Engineer: The target is a lipoprotein from Nocardioides simplex, and the binder is an 80-residue minibinder.

Target sequence: MTVTTRRSGLRNAALLLAFSALAAGCAGNDEEATVAGATVLIATGALDGESDVMVSGVVEKIGDCLGIKVEQTTYPLIWPRDAKVEDARVSLDDTSFGIGDELSGGGAFLPEPYPSQAPDIPEGCRSATGEVVLLSQLK

Starting binder: SDEQVREVKERASLYEDRVRISLIRLDGVLPLTVRANRADEEIVEEMRRLFGEYEGELEIEILEAHGLVYFFAKPKPGQQ

Computed backbone of the complex, before any changes:
């Protein structure tokens, strides 16, 4: 009977010392930006230059993330740091993109392990090969 | 050197319909990744031969996963 009164709060309260932001794993996280309910993945660090390799595809969802469909495969799409999410679209270099739009730019297909500039990729957003597409600049 | 990495990329680009190439500078390093379908045995052997030509000059790694073969090349540490 009395088990309810004392225990649930105390053990959880002790963990508060480690988590000032109880949004677990998202301690100190910025708000997630979304497009039509899909998380927009944005690089956490600067990309050092332009890519000579073209990536071209159609913006679409992969799981709960915004991705890009290249040929027959959809990959999570990582945008440069200067990308902005406004009005359910991603804006970069005065161009905006929504689901269904074509996107072409310099970039790379990267398998694990991802570079330090990649944000965490939620498990539900992984491609069939575990690769991500990193967009460095528009074309 | 970065020049040698770009040379490997140019040579791999001759097979652009059978491989996927990624080359982007990250943290001051210019890594090259070439991906081939494992079932395309001819191209996998050709990429092994190509990347192997640079073993003395570049840091080369090969990984197989998900039915694919990945070839990596980057300048050796301290020679970037």
């Amino acid at each position: 009977m009395t088990v309810t009164t004392r225990r649930s709060g105390l053990r959880n309260a002790a963990l508060l010392l480690a988590f000032s932001a109880l949004a677990a794993g998202c301690a100190g996280n910025d708000e997630e930006a979304t497009v039509a309910g899909a998380t927009v993945l944005i690089a956490t660090g600067a990309l050092d230059g332009e890519s000579d390799v073209m990536v071209s595809g159609v913006v679409e969802k992969i799981g709960d993330c915004l991705g890009i469909k290249v040929e027959q495969t959809t990959y999570p799409l990582i945008w440069p740091r200067d990308a902005k999410v406004e009005d359910a679209r991603v804006s970069l270099d005065d161009t905006s993109f929504g689901i269904g739009d074509e996107l072409s730019g310099g970039g790379a297909f990267l398998p694990e392990p991802y570079p330090s500039q990649a944000p965490d990729i939620p498990e539900g957003c992984r491609s069939a090969t575990g690769e991500v597409v990193l967009l460095s600049q528009l074309k | 050197s970065d020049e040698q990495v770009r040379e490997v990329k140019e040579r791999a680009s001759l097979y652009e319909d059978r491989v996927r190439i990624s080359l982007i500078r990250l943290d001051g390093v210019l890594p090259l990744t070439v991906r081939a379908n494992r079932a395309d045995e001819e191209i996998v052997e050709e990429m092994r031969r190509l990347f192997g030509e640079y073993e003395g000059e570049l840091e080369i790694e090969i990984l197989e996963a998900h039915g694919l073969v990945y070839f990596f090349a980057k300048p050796k540490p301290g020679q970037q």

Where does the binder sit?

Analyst: On a patch of strands and loops that mixes nonpolar and acidic side chains. In the binder's first strand, Arg20, Ser22 and Ile24 lie along target Ala108 and Phe109, while binder Tyr70 and Phe72 cover target Pro111. Every structure and outcome here is predicted, and none comes from a binding measurement.

Engineer: What happens with L68I?

Analyst: Binder Leu68, in the fourth strand, rests against target Thr129. The variant scores below the starting design, which remains the current lead. No reliable pose emerges for it, so contacts cannot explain the drop.

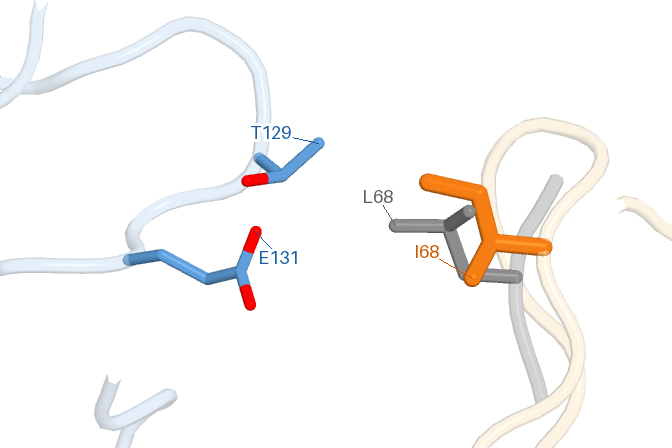
L68I near target Thr129 and Glu131, with the old side chain gray, the new one orange and target residues blue. Only one of the repeated predictions is pictured each time, with dashes for its possible hydrogen bonds; only those that persist from model to model count as bonds in the text.

Engineer: And N37D, in the second strand?

Analyst: Binder Asn37 has no lasting contact with the target. This step scores about level with the current lead and is not kept. The aspartate also stays clear of the target.

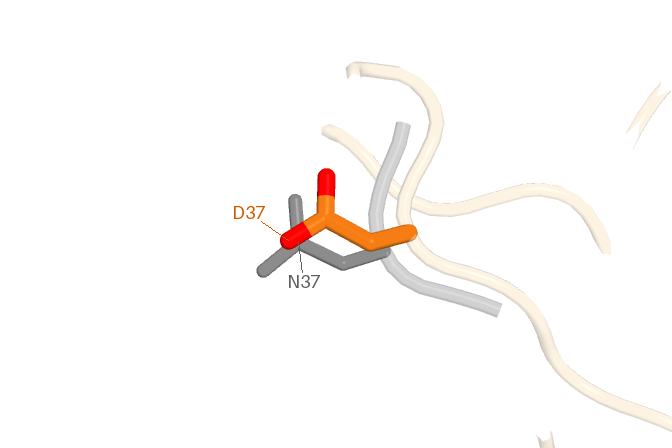
N37D, with no target residue near enough to draw.

Engineer: What about T33V, on the same strand?

Analyst: Binder Thr33 makes no consistent target contact either. The change outperforms the starting design in silico and becomes the current lead. Val33 nestles against target Leu110, and binder Arg25 gains a backbone-to-backbone hydrogen bond with target Asp48. Valine has threonine's shape with a methyl in place of the hydroxyl, which probably suits a nonpolar neighbor better.

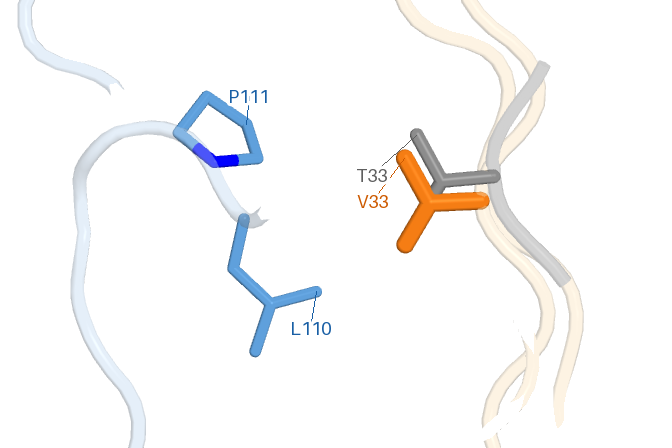
T33V beside target Leu110 and Pro111.

Engineer: How do K9L and R20T fare together?

Analyst: Binder Lys9, in the first helix, grazes target Asp52. Binder Arg20 forms a salt bridge with target Glu71, hydrogen-bonds to Tyr75 and leans on Phe109. The pair scores below the current lead and is dropped. Leu9 still grazes Asp52, and binder Arg35 gains packing against target Glu131, but Thr20 keeps only Phe109. Losing arginine's polar contacts is the likely cost, although this step does not separate the changes.

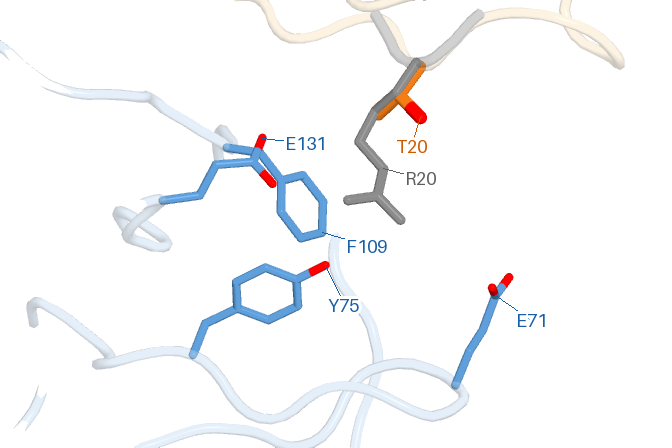
R20T with target Glu71, Tyr75, Phe109 and Glu131.

Engineer: What comes of I24F with H66T?

Analyst: In the current lead, binder Ile24 sits against target Ala108 and Ser136, and binder His66, in a loop, meets target Thr129. This combination underperforms by a wide margin in silico and is discarded. There is no dependable pose to inspect. A phenyl ring might crowd the space that isoleucine fills, but either change could be responsible.

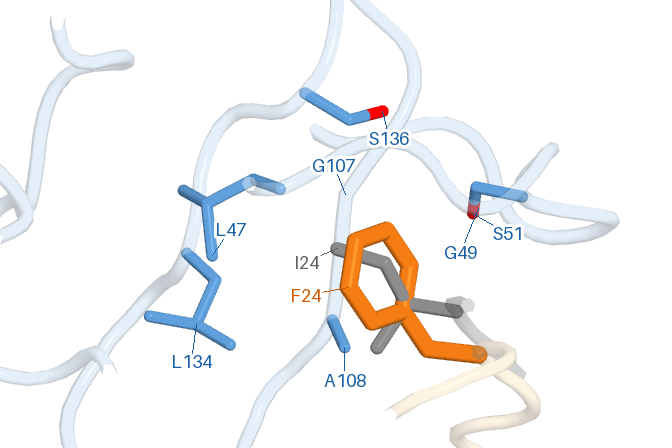
I24F among target residues including Ala108, Leu134 and Ser136.

Engineer: And F72T by itself?

Analyst: Binder Phe72, in the fourth strand, lies against target Pro111. The variant scores below the current lead, so phenylalanine stays. Thr72 holds no stable target contact, and the packing of binder Ile24 on target Ser136 and binder Asp27 on target Gln117 disappears. Those wider losses may contribute to the drop.

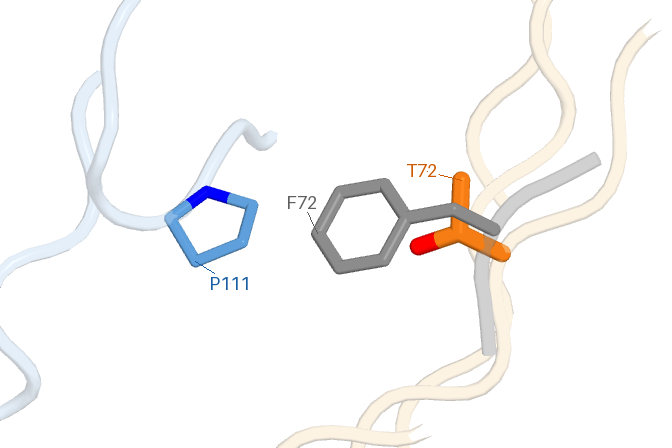
F72T beside target Pro111.

Engineer: What does V33A do?

Analyst: It shortens binder Val33, which touches target Leu110. Alanine underperforms valine in silico and is not adopted. The Leu110 contact goes, as does the backbone bond between binder Arg25 and target Asp48, though binder Ser22 gains packing on target Phe109. Taken with threonine, this suggests the position needs both nonpolar character and enough reach.

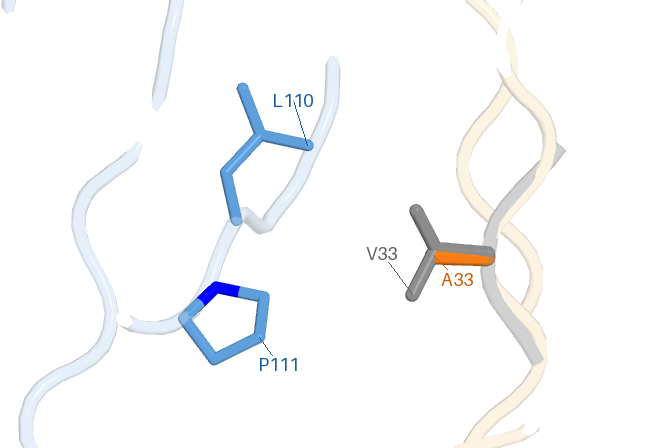
V33A beside target Leu110 and Pro111.

Engineer: How about F72Y?

Analyst: This adds a hydroxyl to the binder ring that rests on target Pro111. It scores below the current lead and is set aside. Tyr72 only skims target Pro111 and Glu112, and the same contacts with target Ser136 and Gln117 vanish as with threonine. Perhaps the binder's seating is disturbed, even with an aromatic ring retained.

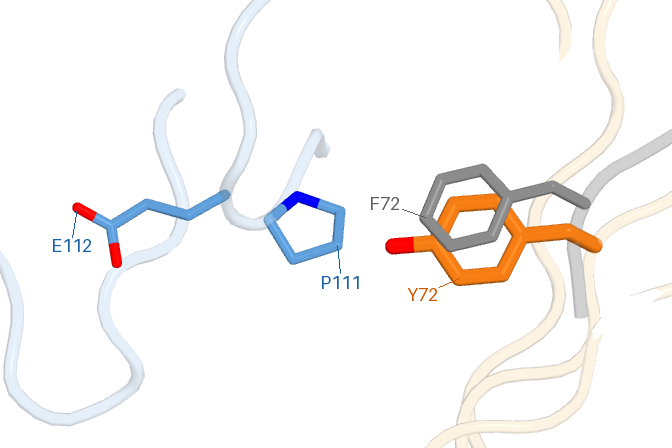
F72Y near target Pro111 and Glu112.

Engineer: What if P31N is combined with N37D?

Analyst: Neither Pro31 nor Asn37, both in the binder's second strand, touches the target consistently. The pair scores far above the current lead and replaces it, carrying T33V along.

The new residues make no lasting target contact either. Elsewhere, binder Leu23 settles against target Glu50 and Val53, while binder Arg20 gains a salt bridge with target Glu131 and loses its hydrogen bond to Tyr75. Proline lacks the backbone NH used in strand pairing, so replacing it may let the sheet sit better. N37D alone made little difference on the starting design, which points toward P31N, but the two may act together.

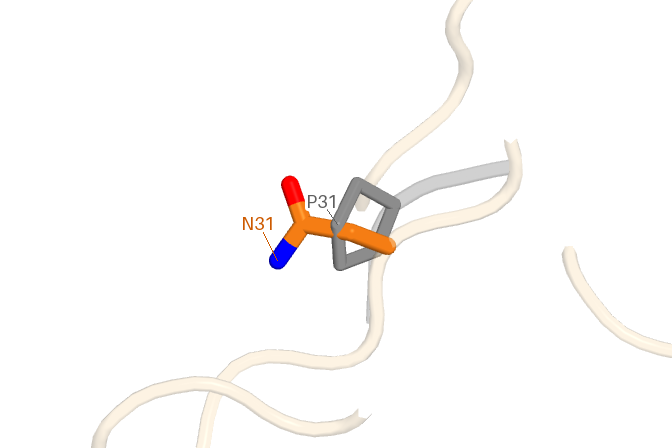
P31N, with no target residue within drawing range.

Engineer: What follows from R20Y plus L26A?

Analyst: Binder Arg20 now engages target Phe109 and Glu131, and binder Leu26, further along the first strand, lies on target Pro115 and Gln117. The result is far below the current lead, and neither change is kept. Tyr20 retains Phe109 without the salt bridge, and Ala26 merely brushes target Ala46, Leu47 and Gln117. The binder shifts, gaining contacts at target Glu50 and Leu110 but losing packing on Ala108 and Val53. Lost charge and lost bulk could both matter.

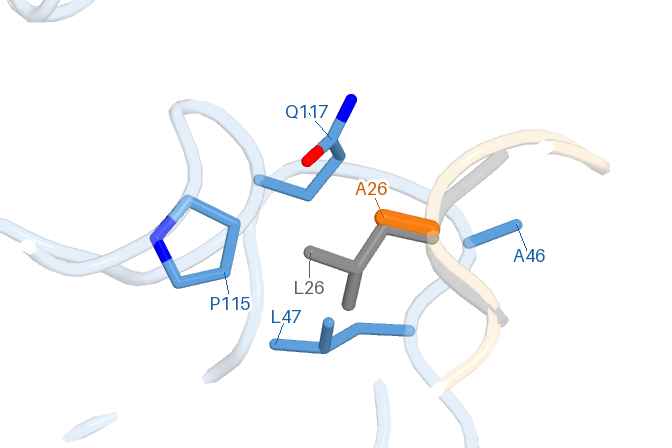
L26A near target Ala46, Leu47, Pro115 and Gln117, with the old binder overlaid on the new pose.

Engineer: And I21K with I24V?

Analyst: Binder Ile21 lightly touches target Val53, while binder Ile24 fits against target Ala108 and Leu134. In silico the pair underperforms heavily, leaving the current lead in place. Lys21 still skims Val53, but Val24 no longer reaches Leu134, and binder Leu23 comes off Val53. Thinner nonpolar packing is a plausible cause, though the added charge cannot be ruled out.

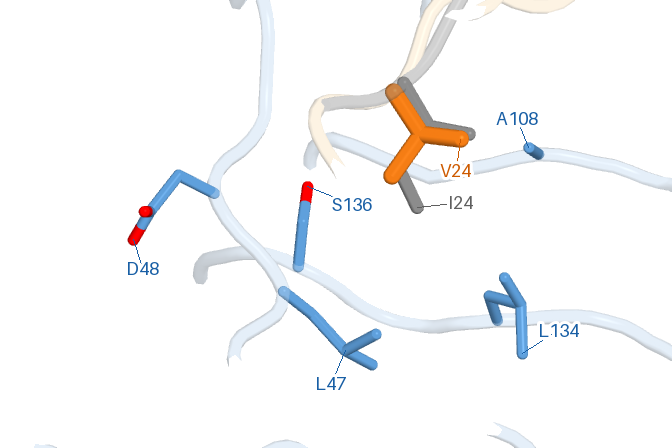
I24V among target residues including Leu47, Ala108 and Leu134.

Engineer: What is the effect of R35P?

Analyst: Binder Arg35, in the second strand, forms a salt bridge with target Glu131. Proline scores far below it and is rejected. Pro35 has no regular contact with the target. It removes the charge pairing and may also distort the strand.

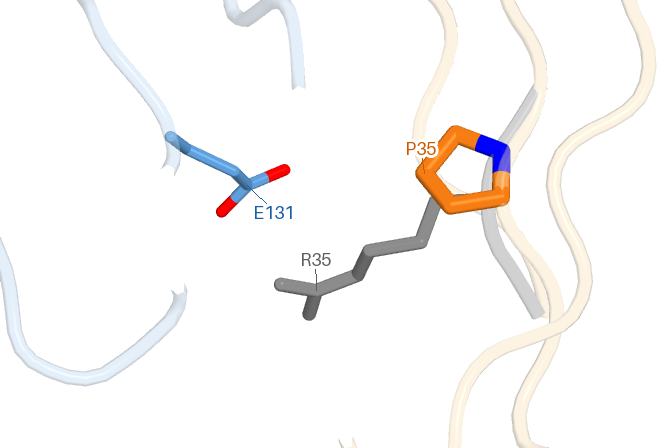
R35P near target Glu131.

Engineer: How do I21Y and R25Y do?

Analyst: Binder Ile21 grazes target Val53. Binder Arg25 lies against target Asp48, bonds to it backbone to backbone, and forms a salt bridge with Glu50. The double change underperforms the current lead in silico and is not carried forward. Tyr21 packs against Val53, and Tyr25 keeps the Asp48 contacts but loses the salt bridge. Binder Leu23 also leaves Val53, and binder Leu30 leaves Glu50. These losses seem to outweigh the new packing.

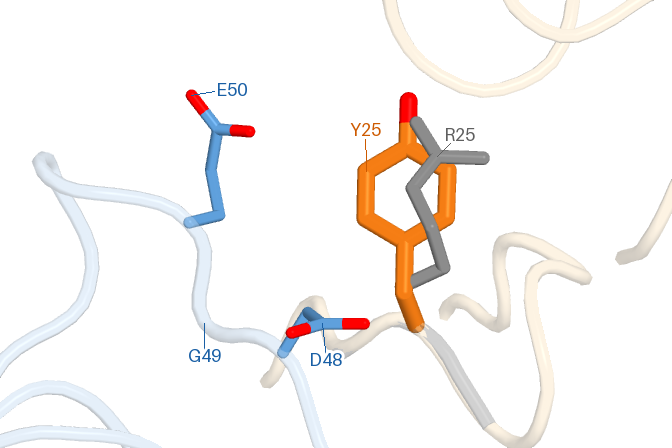
R25Y with target Asp48, Gly49 and Glu50.

Engineer: What about F72E?

Analyst: Binder Phe72 still rests on target Pro111. Glutamate scores roughly even with it, and the current lead stands. Glu72 hardly reaches Pro111, and binder Tyr70 loses its hydrogen bond to target Glu131. The contacts do not explain why this is tolerated when threonine and tyrosine are not, though those changes belong to an earlier lead.

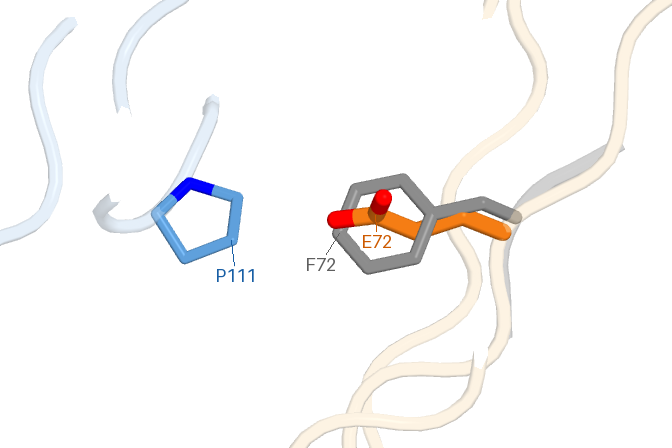
F72E beside target Pro111.

Engineer: And R20Y paired with H66L?

Analyst: Binder Arg20 contacts target Phe109 and Glu131, while binder His66 touches target Thr129 and hydrogen-bonds to its backbone. This step scores far below the current lead and is dropped. Tyr20 and Leu66 preserve the packing on Phe109 and Thr129, but the salt bridge and hydrogen bond are gone. Packing alone appears insufficient, although each change's share is unknown.

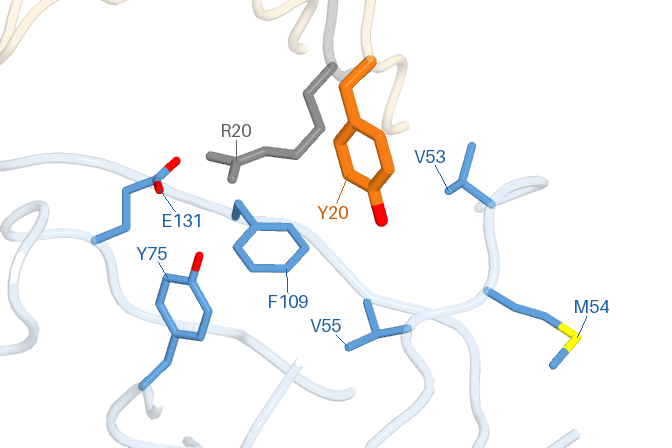
R20Y among target residues including Tyr75, Phe109 and Glu131.

Engineer: What does R20Q do alone?

Analyst: It puts a neutral side chain where binder Arg20 meets target Phe109 and pairs with Glu131. The variant underperforms in silico, so arginine remains. Gln20 keeps Phe109 but has no salt bridge, and the binder moves. Binder Ser22 switches its hydrogen bond from the backbone of target Phe109 to that of Gly107. New contacts form at target Ser51 and Glu50, while binder Lys9 loses a salt bridge with target Asp52 and binder Leu23 leaves target Val53. Arginine's charge probably helps hold the pose.

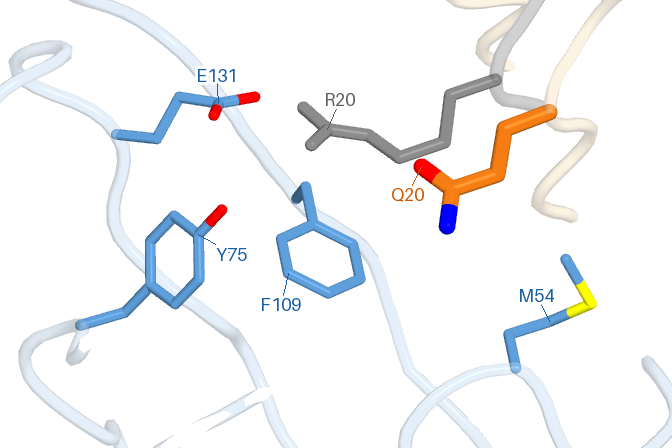
R20Q with target Met54, Tyr75, Phe109 and Glu131.

Engineer: How does R6Y compare?

Analyst: Binder Arg6, in the first helix, has a salt bridge with target Glu50. Tyrosine scores about the same and is not taken up. Tyr6 hydrogen-bonds to Glu50 and lies against it, which may compensate for the lost charge pairing.

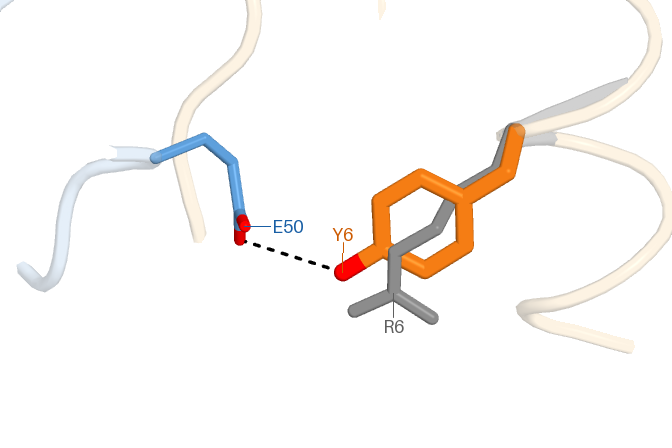
R6Y near target Glu50, with the old binder overlaid on the new pose.

Engineer: Which design is best overall?

Analyst: The one carrying P31N, T33V and N37D. It scores far above the start, and its interface is predicted with confidence.

Final binder: SDEQVREVKERASLYEDRVRISLIRLDGVLNLVVRADRADEEIVEEMRRLFGEYEGELEIEILEAHGLVYFFAKPKPGQQ

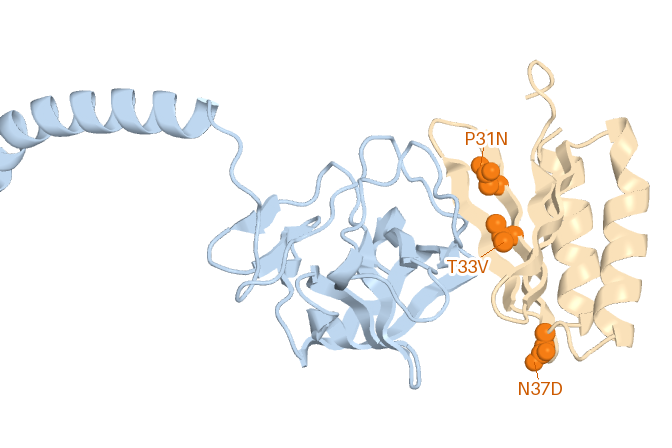
The final complex, with the target pale blue, the binder pale orange and side chains that differ from the start as orange spheres.

Engineer: So what does this target want from a binder?

Analyst: The predictions favor fitted nonpolar packing flanked by positive charges. For packing, that means binder Val33 on target Leu110, Ile24 on target Ala108 and Leu134, Leu23 on target Val53, and Leu26 on target Pro115. For charge, they favor arginine at binder positions 20 and 35, facing target Glu131, and probably at 25, facing target Glu50. Binder Ser22, Asp27, His66 and Tyr70 add modelled hydrogen bonds. The evidence is clearest at positions 20, 33 and 35, since 24, 25, 26 and 66 change only in pairs.

The predictions also favor Asn31 with Asp37, away from direct contact, and leucine over isoleucine at 68. Phenylalanine is a reasonable choice at 72, although glutamate is tolerated there, as is tyrosine at 6. They argue against neutralizing position 20, putting proline in the second strand, or using a small or polar residue at 33, and more tentatively against resizing Ile24 or trimming Leu26.